Researcher: The target is prolyl aminopeptidase: MPTFTASDGTRLAYHLRGAGDPVVVLPGGPMRAADYLGDLGGLGAHHRLVLLDLRGTGDSAVPADPATYRCDRLVDDVEALRVHLGLERMDLLGHSAGGSLAMLYAARHPRRVARLALITATPWALGMPATTEDRLAAARLRSGEPWFDEAFALFRRWLAGEGDFDPRIMPFFYGRWDGPAAAHSARDEEQSNDEAAERYGSEGAYDPPATRAALAALKAPVLVLAGGLDGGPRPALARRAAAVFGRAEVVVQPGAGHYPWLDDPEWFARRTAAFFAGA

The starting minibinder is: MSEEEKLVEELREVVERLAEEHEVDLEDYGVDDEEFEAALRFFMRYLGLPPDASPEELLAKFPSEEEFFKAFRKFLFFFKNGGFYVLMRRKLR

This is the structural model for those sequences.
Amino acid sequence: MPTFTASDGTRLAYHLRGAGDPVVVLPGGPMRAADYLGDLGGLGAHHRLVLLDLRGTGDSAVPADPATYRCDRLVDDVEALRVHLGLERMDLLGHSAGGSLAMLYAARHPRRVARLALITATPWALGMPATTEDRLAAARLRSGEPWFDEAFALFRRWLAGEGDFDPRIMPFFYGRWDGPAAAHSARDEEQSNDEAAERYGSEGAYDPPATRAALAALKAPVLVLAGGLDGGPRPALARRAAAVFGRAEVVVQPGAGHYPWLDDPEWFARRTAAFFAGA
Amino acid sequence: MSEEEKLVEELREVVERLAEEHEVDLEDYGVDDEEFEAALRFFMRYLGLPPDASPEELLAKFPSEEEFFKAFRKFLFFFKNGGFYVLMRRKLR
């Protein structure tokens, strides 16, 4: 297990998958250990994936100061990883909540980013949260599924603040609700640090006007990949987020939910590998 | 109007008055009218209050209306900036 020391002395772990030029990968959740990313549907056949366990998750140590769980504070950890790897510039991929971390990093260290991939990225850093209507619109796309009627009734109630969350809602987050999706979903609780997650997006984490201004000047190419069935973000929200960047490409993966590499691994790996190769 | 709907409406009036007094536009937090009721219900549950808690019971959790409003605004930021996923993963108290 390779490790490095963050600027505050916290020991952080990362995992290597595959071979080739490195791509630093920031997990979502927020604060879910990086193991859920696997090899990103086979992207590891083309690149050496550097999967960071964020502080307090996976094999990374718990910090002395829980205020450092806030997303803006994690930027220093990403920079410490870059320095540890000896990279002058890095290819960076952020999934979901990790996309907001990647955007904050690129805003603060624009010259250290070679290429930026935002995968079903939640654009909180840009002041663009998904709405309840976005989530319901995505859910209605699933009306032909055998689990839809029961799951949708539960989802509507939960989104309204009525009742507890029910795991039967989880199919809405996956393009295909099969054995592998269910197993992937079931590991979320054990892989997540709830205390850290409560602090990740807490007050002070984001300054959207400043972040949007900085990212408008970013020179690095950006890929914004949205799932066609994803509700957070919907493709339209992903396009709004992409419009902030001067050099962004938007791709919608048909039939994909929030974890596109699970829904069509070959398509996902080929598209993201092409992006990092310069295509 | 159900008893719960009456209580939510009373709390909305309190929050709207406080927002006006503090010159705060709640839409700046990305919360529209429909999302407001959901956010308020999530906030009450986050504090460990039942869905039929009175405005007096909610405000009694705080030393003042000002402290209530400050806490609610912090919750709105959290709710819209990742709290959805956190609240999804765990039971509320």

Where do they meet?

Modeller: Binder Phe42, Phe84 and Met88 gather around target Trp158 in a hydrophobic patch, while binder arginines pair with target Glu162, Asp164 and Asp194. All structures and binding changes here are computed predictions, not observations.

Researcher: Binder Arg41 pairs with target Glu162, Phe42 rests on target Trp158, and Lys74 grazes target Glu203. By your estimate, do Arg41 to His, Phe42 to Trp and Lys74 to Phe together strengthen, weaken or preserve binding?

Modeller: They weaken it greatly, by this estimate, leaving no reliable pose. A lost salt bridge and crowding by the larger ring may both contribute.

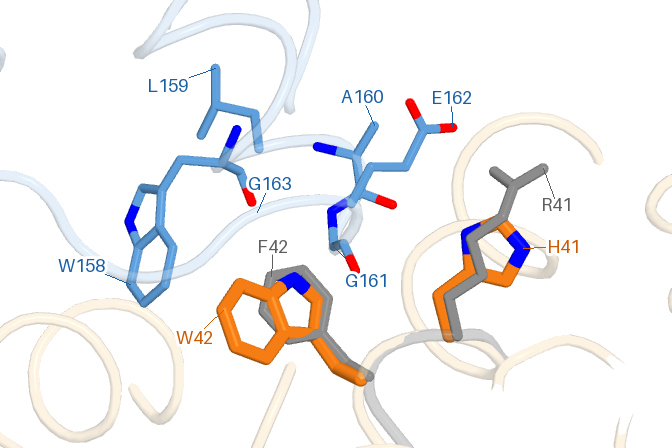
Phe42 to Trp and Arg41 to His, old side chains gray and new orange, with target residues including Trp158 and Glu162 in blue. Here and below, any dashes link polar atoms that lie close in one sampled model; the text goes by what most predictions agree on, which may be fewer bonds.

Researcher: Binder Tyr85, Val86 and Arg90 contact target Trp124, Ala197 and Asp194, respectively. With Tyr85 to Met, Val86 to Ala and Arg90 to Pro, should the mutant bind less or more avidly than the parent sequence, our best so far?

Modeller: Far less avidly, the prediction says, with no dependable placement. Proline probably disrupts the helix as well as removing a salt bridge.

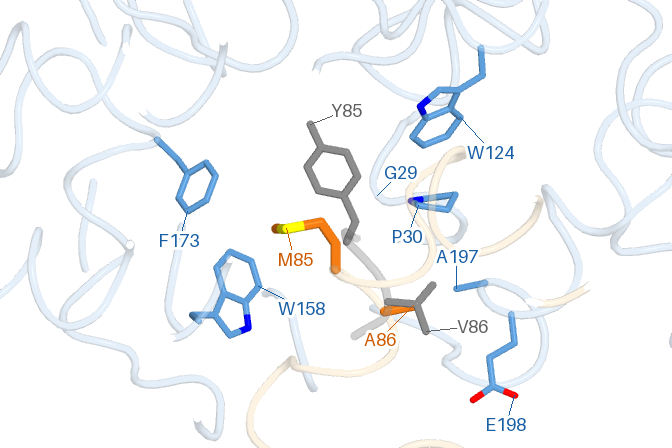
Tyr85 to Met and Val86 to Ala near target Trp124 and Ala197.

Researcher: Binder Phe69 has no stable target contact. Would Phe69 to Tyr hurt the grip?

Modeller: No, predicted binding improves, and Tyr69 is kept. It makes no stable contact either, but binder Arg73 gains a salt bridge to target Glu203, while binder Tyr85 leaves target Thr122. The benefit seems indirect.

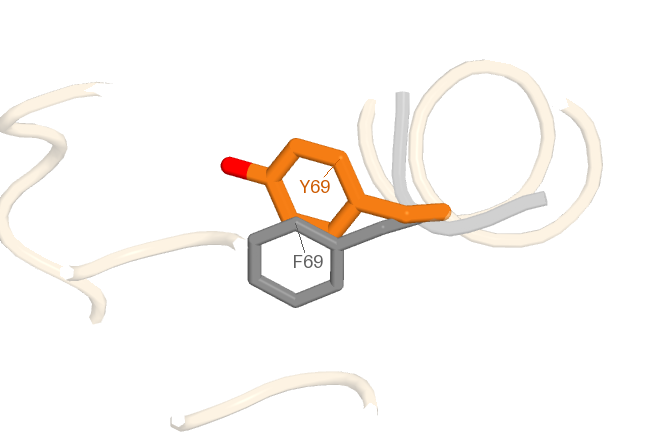
Phe69 to Tyr, with no target residue nearby.

Researcher: Binder Ala19, Met44 and Glu56 also lack lasting contacts. Might Ala19 to Val, Met44 to Arg and Glu56 to Ser be expected to give poorer binding?

Modeller: Yes, poorer binding is expected. None of the replacements engages the target. Binder Tyr85 gains a hydrogen bond to target Arg135 and binder Tyr46 loses one to target Glu198, which doesn't clearly explain the decline.

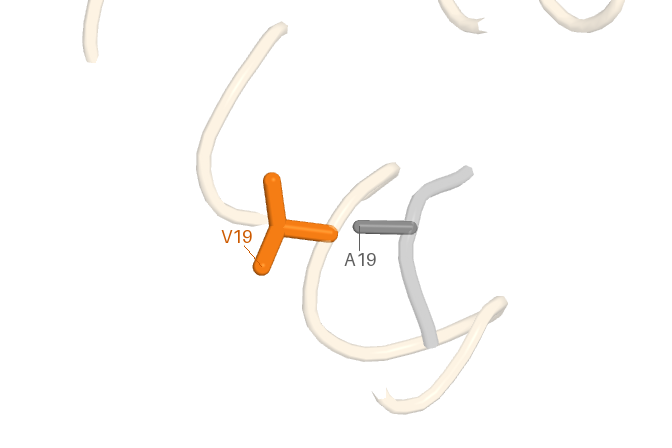
Ala19 to Val, with no target residue nearby.

Researcher: Binder Phe77 lies against target Tyr206, and Val86 against target Ala197. Binder Arg89 pairs with target Asp188 and Asp194 and hydrogen-bonds to the target backbone at Gly29 and Pro30. Does the mutant with Phe77 to Lys, Val86 to Leu and Arg89 to Asn bind less well in the model?

Modeller: Yes, far less well, with no convincing modelled pose. One likely cause is that short, neutral asparagine cannot replace arginine's network.

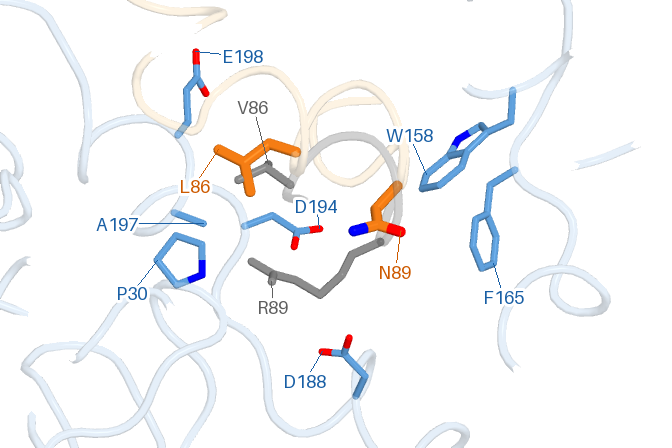
Arg89 to Asn and Val86 to Leu near target Asp188, Asp194 and Ala197.

Researcher: Binder Glu35 and Lys74 only brush the target, whereas Met88 nestles among target Trp158, Phe165, Met170 and Phe173. What is your estimate for Glu35 to Asp, Lys74 to Trp and Met88 to Ile?

Modeller: Binding is roughly preserved, by this estimate, so the parent sequence stays. Asp35 hydrogen-bonds to target Thr132, and Trp74 skims the surface. Ile88 keeps methionine's neighbours, suggesting that another sizeable hydrophobic residue fits there.

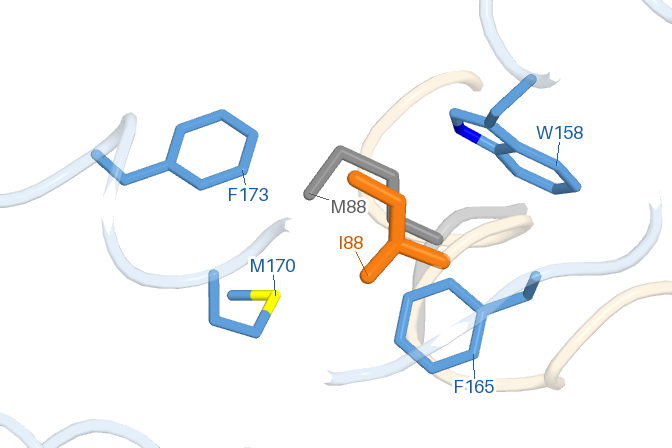
Met88 to Ile among target Trp158, Phe165, Met170 and Phe173.

Researcher: Binder Arg45 pairs with target Asp164, Phe78 touches target Glu198, and Phe84 sits against target Arg135, Trp158 and Leu159. Should Arg45 to Thr, Phe78 to His and Phe84 to Lys make binding less or more avid?

Modeller: Much less avid, as computed, and the pose is uncertain. Lysine at 84 plausibly puts positive charge beside hydrophobic residues and an arginine, though its effect isn't isolated.

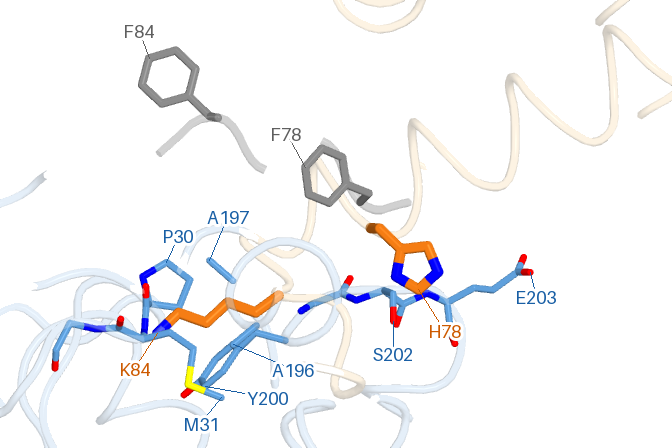
Phe84 to Lys and Phe78 to His overlaid on the earlier pose, with target Pro30, Ala197 and Tyr200.

Researcher: Binder Leu26, Phe36 and Glu37 make no persistent target contacts. Would Leu26 to Pro, Phe36 to Val and Glu37 to Arg loosen the grip?

Modeller: No, the predicted grip improves, and all three carry forward. They still lack steady contacts, but binder His22 now meets target Pro208, and binder Glu23 reaches target Pro209 and Arg212. Proline may reshape the loop beside them, although any of the three could contribute.

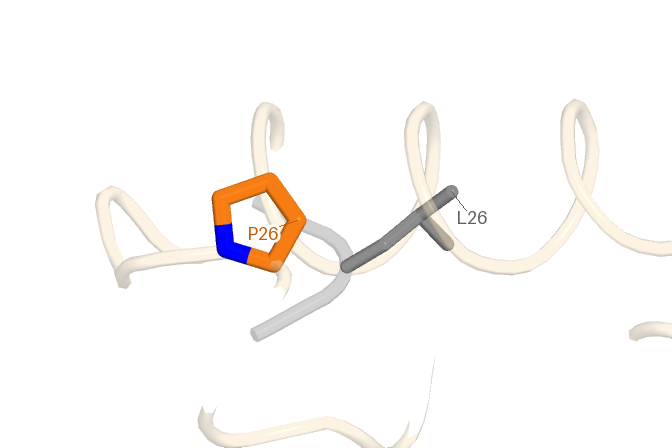
Leu26 to Pro, the old binder overlaid on the new pose, with no target residue nearby.

Researcher: Binder Glu35 now hydrogen-bonds to target Thr132, Met88 occupies the hydrophobic patch, and Arg89 holds target Gly29, Pro30 and Asp194. Might Glu35 to Gln, Met88 to Ile and Arg89 to Lys bind more poorly?

Modeller: Yes, far poorer binding is expected, with no trustworthy pose. Ile88 is tolerated in an earlier mutant, pointing toward the other mutations. Lysine keeps the charge but probably cannot reproduce arginine's spread of hydrogen bonds.

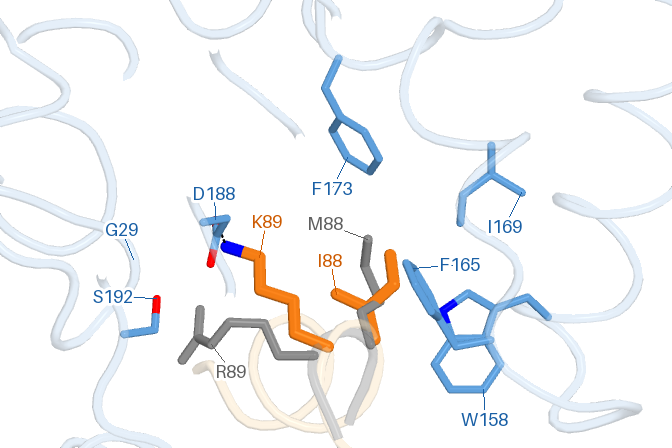
Arg89 to Lys and Met88 to Ile near target Gly29, Phe165 and Asp188.

Researcher: Binder Lys80 leans on target Pro129. Is the Lys80 to His mutant predicted to bind less well?

Modeller: No, predicted binding is about equal, and the mutation isn't kept. Histidine lightly touches target Trp124 and Pro129, suggesting that lysine's charge matters little here.

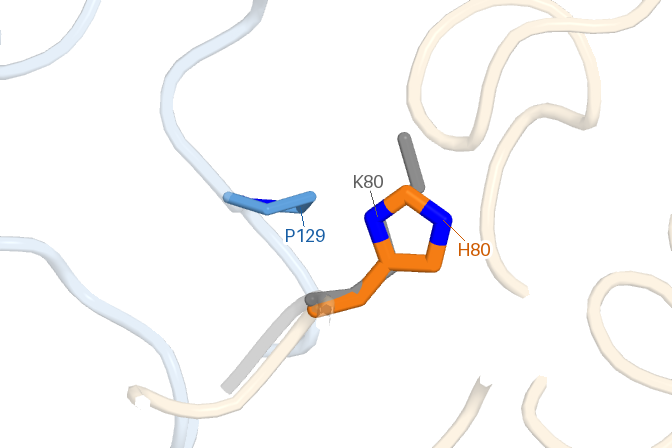
Lys80 to His beside target Pro129.

Researcher: Binder His22 touches target Pro208, Arg45 pairs with target Asp164, and Phe77 covers target Gly201 through Glu203 and Tyr206. Would you estimate that His22 to Tyr, Arg45 to Ala and Phe77 to Leu strengthen, weaken or preserve binding?

Modeller: They strengthen it, by this estimate, and join the parent sequence. Tyr22 adds contact with target Gly127, Ala45 lets go, and Leu77 retains only target Glu203. Binder Asn81 now hydrogen-bonds to the backbone of target Gly201, perhaps because leucine leaves room. The Arg45 salt bridge appears dispensable.

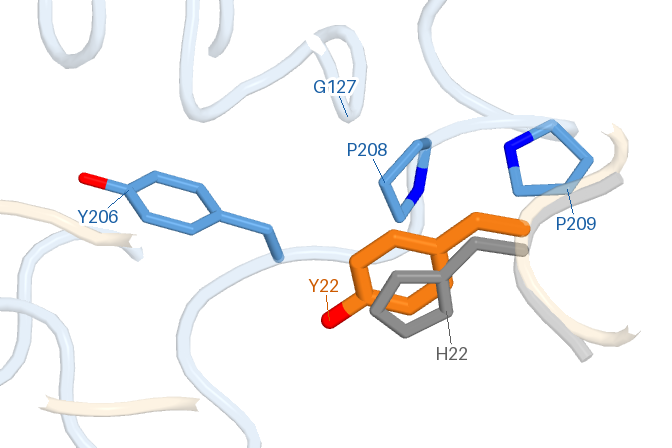
His22 to Tyr near target Gly127 and Pro208.

Researcher: Binder Gly30 has no regular contact, Phe42 lies on target Trp158 and Gly161, and Lys74 grazes target Glu203. With Gly30 to Ser, Phe42 to Val and Lys74 to Asn, is modelled binding less or more avid?

Modeller: Far less avid, in the model. Val42 loses target Trp158 and scarcely reaches Gly161, and binder Glu35 loses its hydrogen bonds to target Thr132. Valine is probably too short to replace the ring.

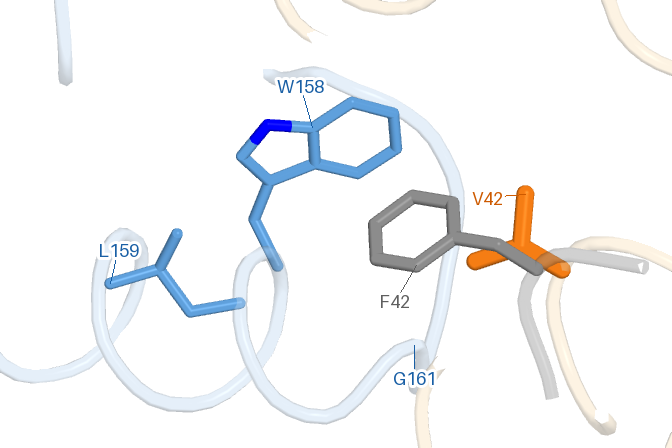
Phe42 to Val near target Trp158, Leu159 and Gly161.

Researcher: Binder Tyr29 touches target Pro129, Arg73 pairs with target Glu203, and Met88 fills the hydrophobic patch. Would Tyr29 to Phe, Arg73 to Tyr and Met88 to Gly hurt the grip?

Modeller: Yes, predicted binding weakens sharply, and no clear pose emerges. Glycine likely leaves a cavity and destabilizes the helix, while tyrosine cannot keep the salt bridge.

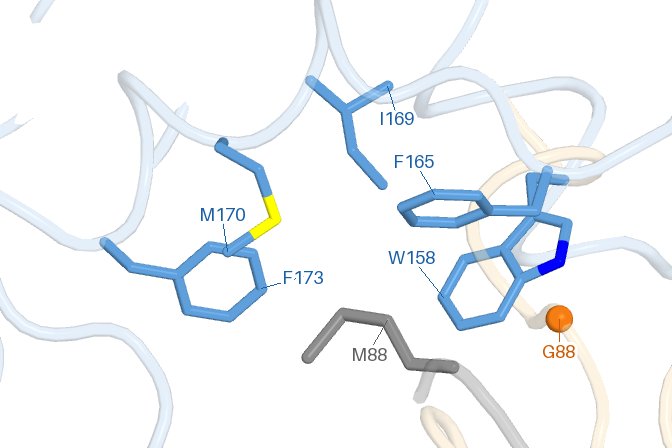
Met88 to Gly overlaid on the earlier pose, with target Trp158, Phe165, Met170 and Phe173.

Researcher: Binder Leu92 just brushes target Trp158 and Phe165. Does the Leu92 to Val mutant bind less well, as computed?

Modeller: No, computed binding is similar, and the parent sequence stands. Val92 grazes target Asp164, so this position seems peripheral.

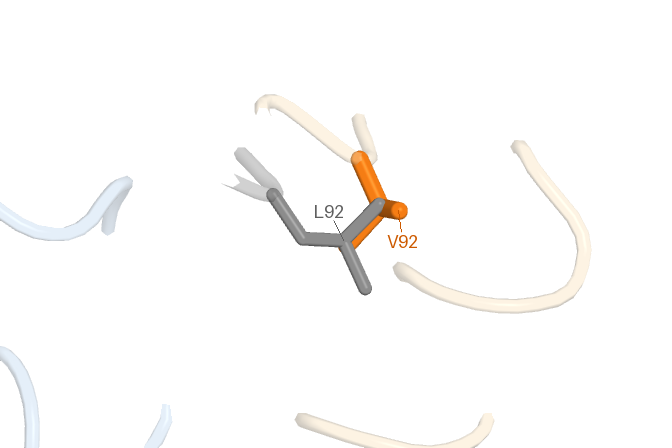
Leu92 to Val, with no target residue close enough to draw.

Researcher: Binder Glu21 skims target Pro209, Phe78 contacts target Glu198, and Arg89 links target Gly29, Pro30, Ser192 and Asp194. Might Glu21 to Phe, Phe78 to Tyr and Arg89 to Ile give poorer binding?

Modeller: Yes, much poorer binding is expected, without a settled pose. Isoleucine offers neither charge nor side-chain hydrogen bonds, which probably suits this polar site badly.

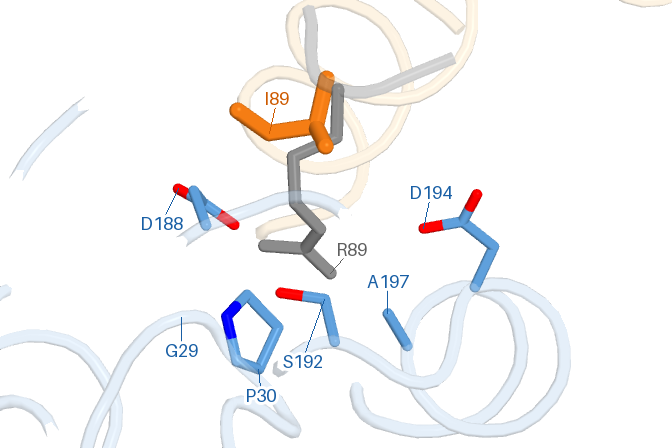
Arg89 to Ile near target Gly29, Pro30, Asp188, Ser192 and Asp194.

Researcher: Which design comes out best?

Modeller: The one carrying Tyr22, Pro26, Val36, Arg37, Ala45, Tyr69 and Leu77, predicted to bind far better than the start through a confidently modelled interface: MSEEEKLVEELREVVERLAEEYEVDPEDYGVDDEEVRAALRFFMAYLGLPPDASPEELLAKFPSEEEFYKAFRKFLLFFKNGGFYVLMRRKLR

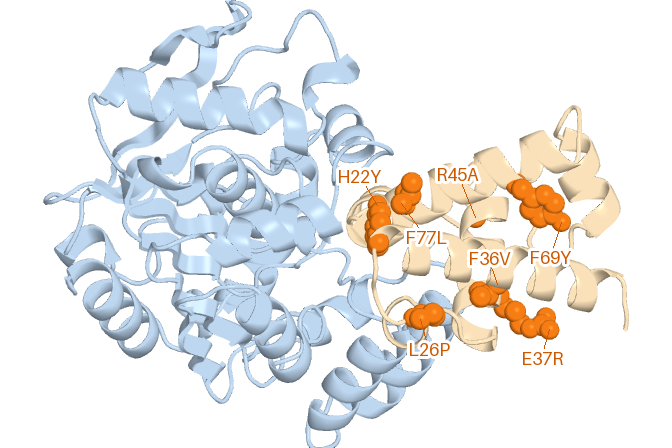
The final complex, target pale blue and binder pale orange, with side chains changed from the start as orange spheres.

Researcher: What does this target want from a binder?

Modeller: The predictions favor large hydrophobic side chains around target Trp158: binder Phe42, Phe84 and Met88, with isoleucine apparently acceptable at 88. They also favor binder Arg89, which joins target Asp194 to the backbone at Gly29 and Pro30. Every mutant replacing it fares far worse, though each carries other mutations too.

Around that core, the favored binder has Tyr85 on target Trp124, Glu35 hydrogen-bonded to target Thr132, Tyr22 on target Pro208, and Arg41, Arg73 and Arg90 facing target glutamates. Binder positions 45, 80 and 92 look more forgiving, and mutations outside the interface may help indirectly. The predictions argue against shrinking or enlarging Phe42, putting charge at 84, placing glycine or proline in the helix at 88 or 90, and assuming lysine can stand in for Arg89.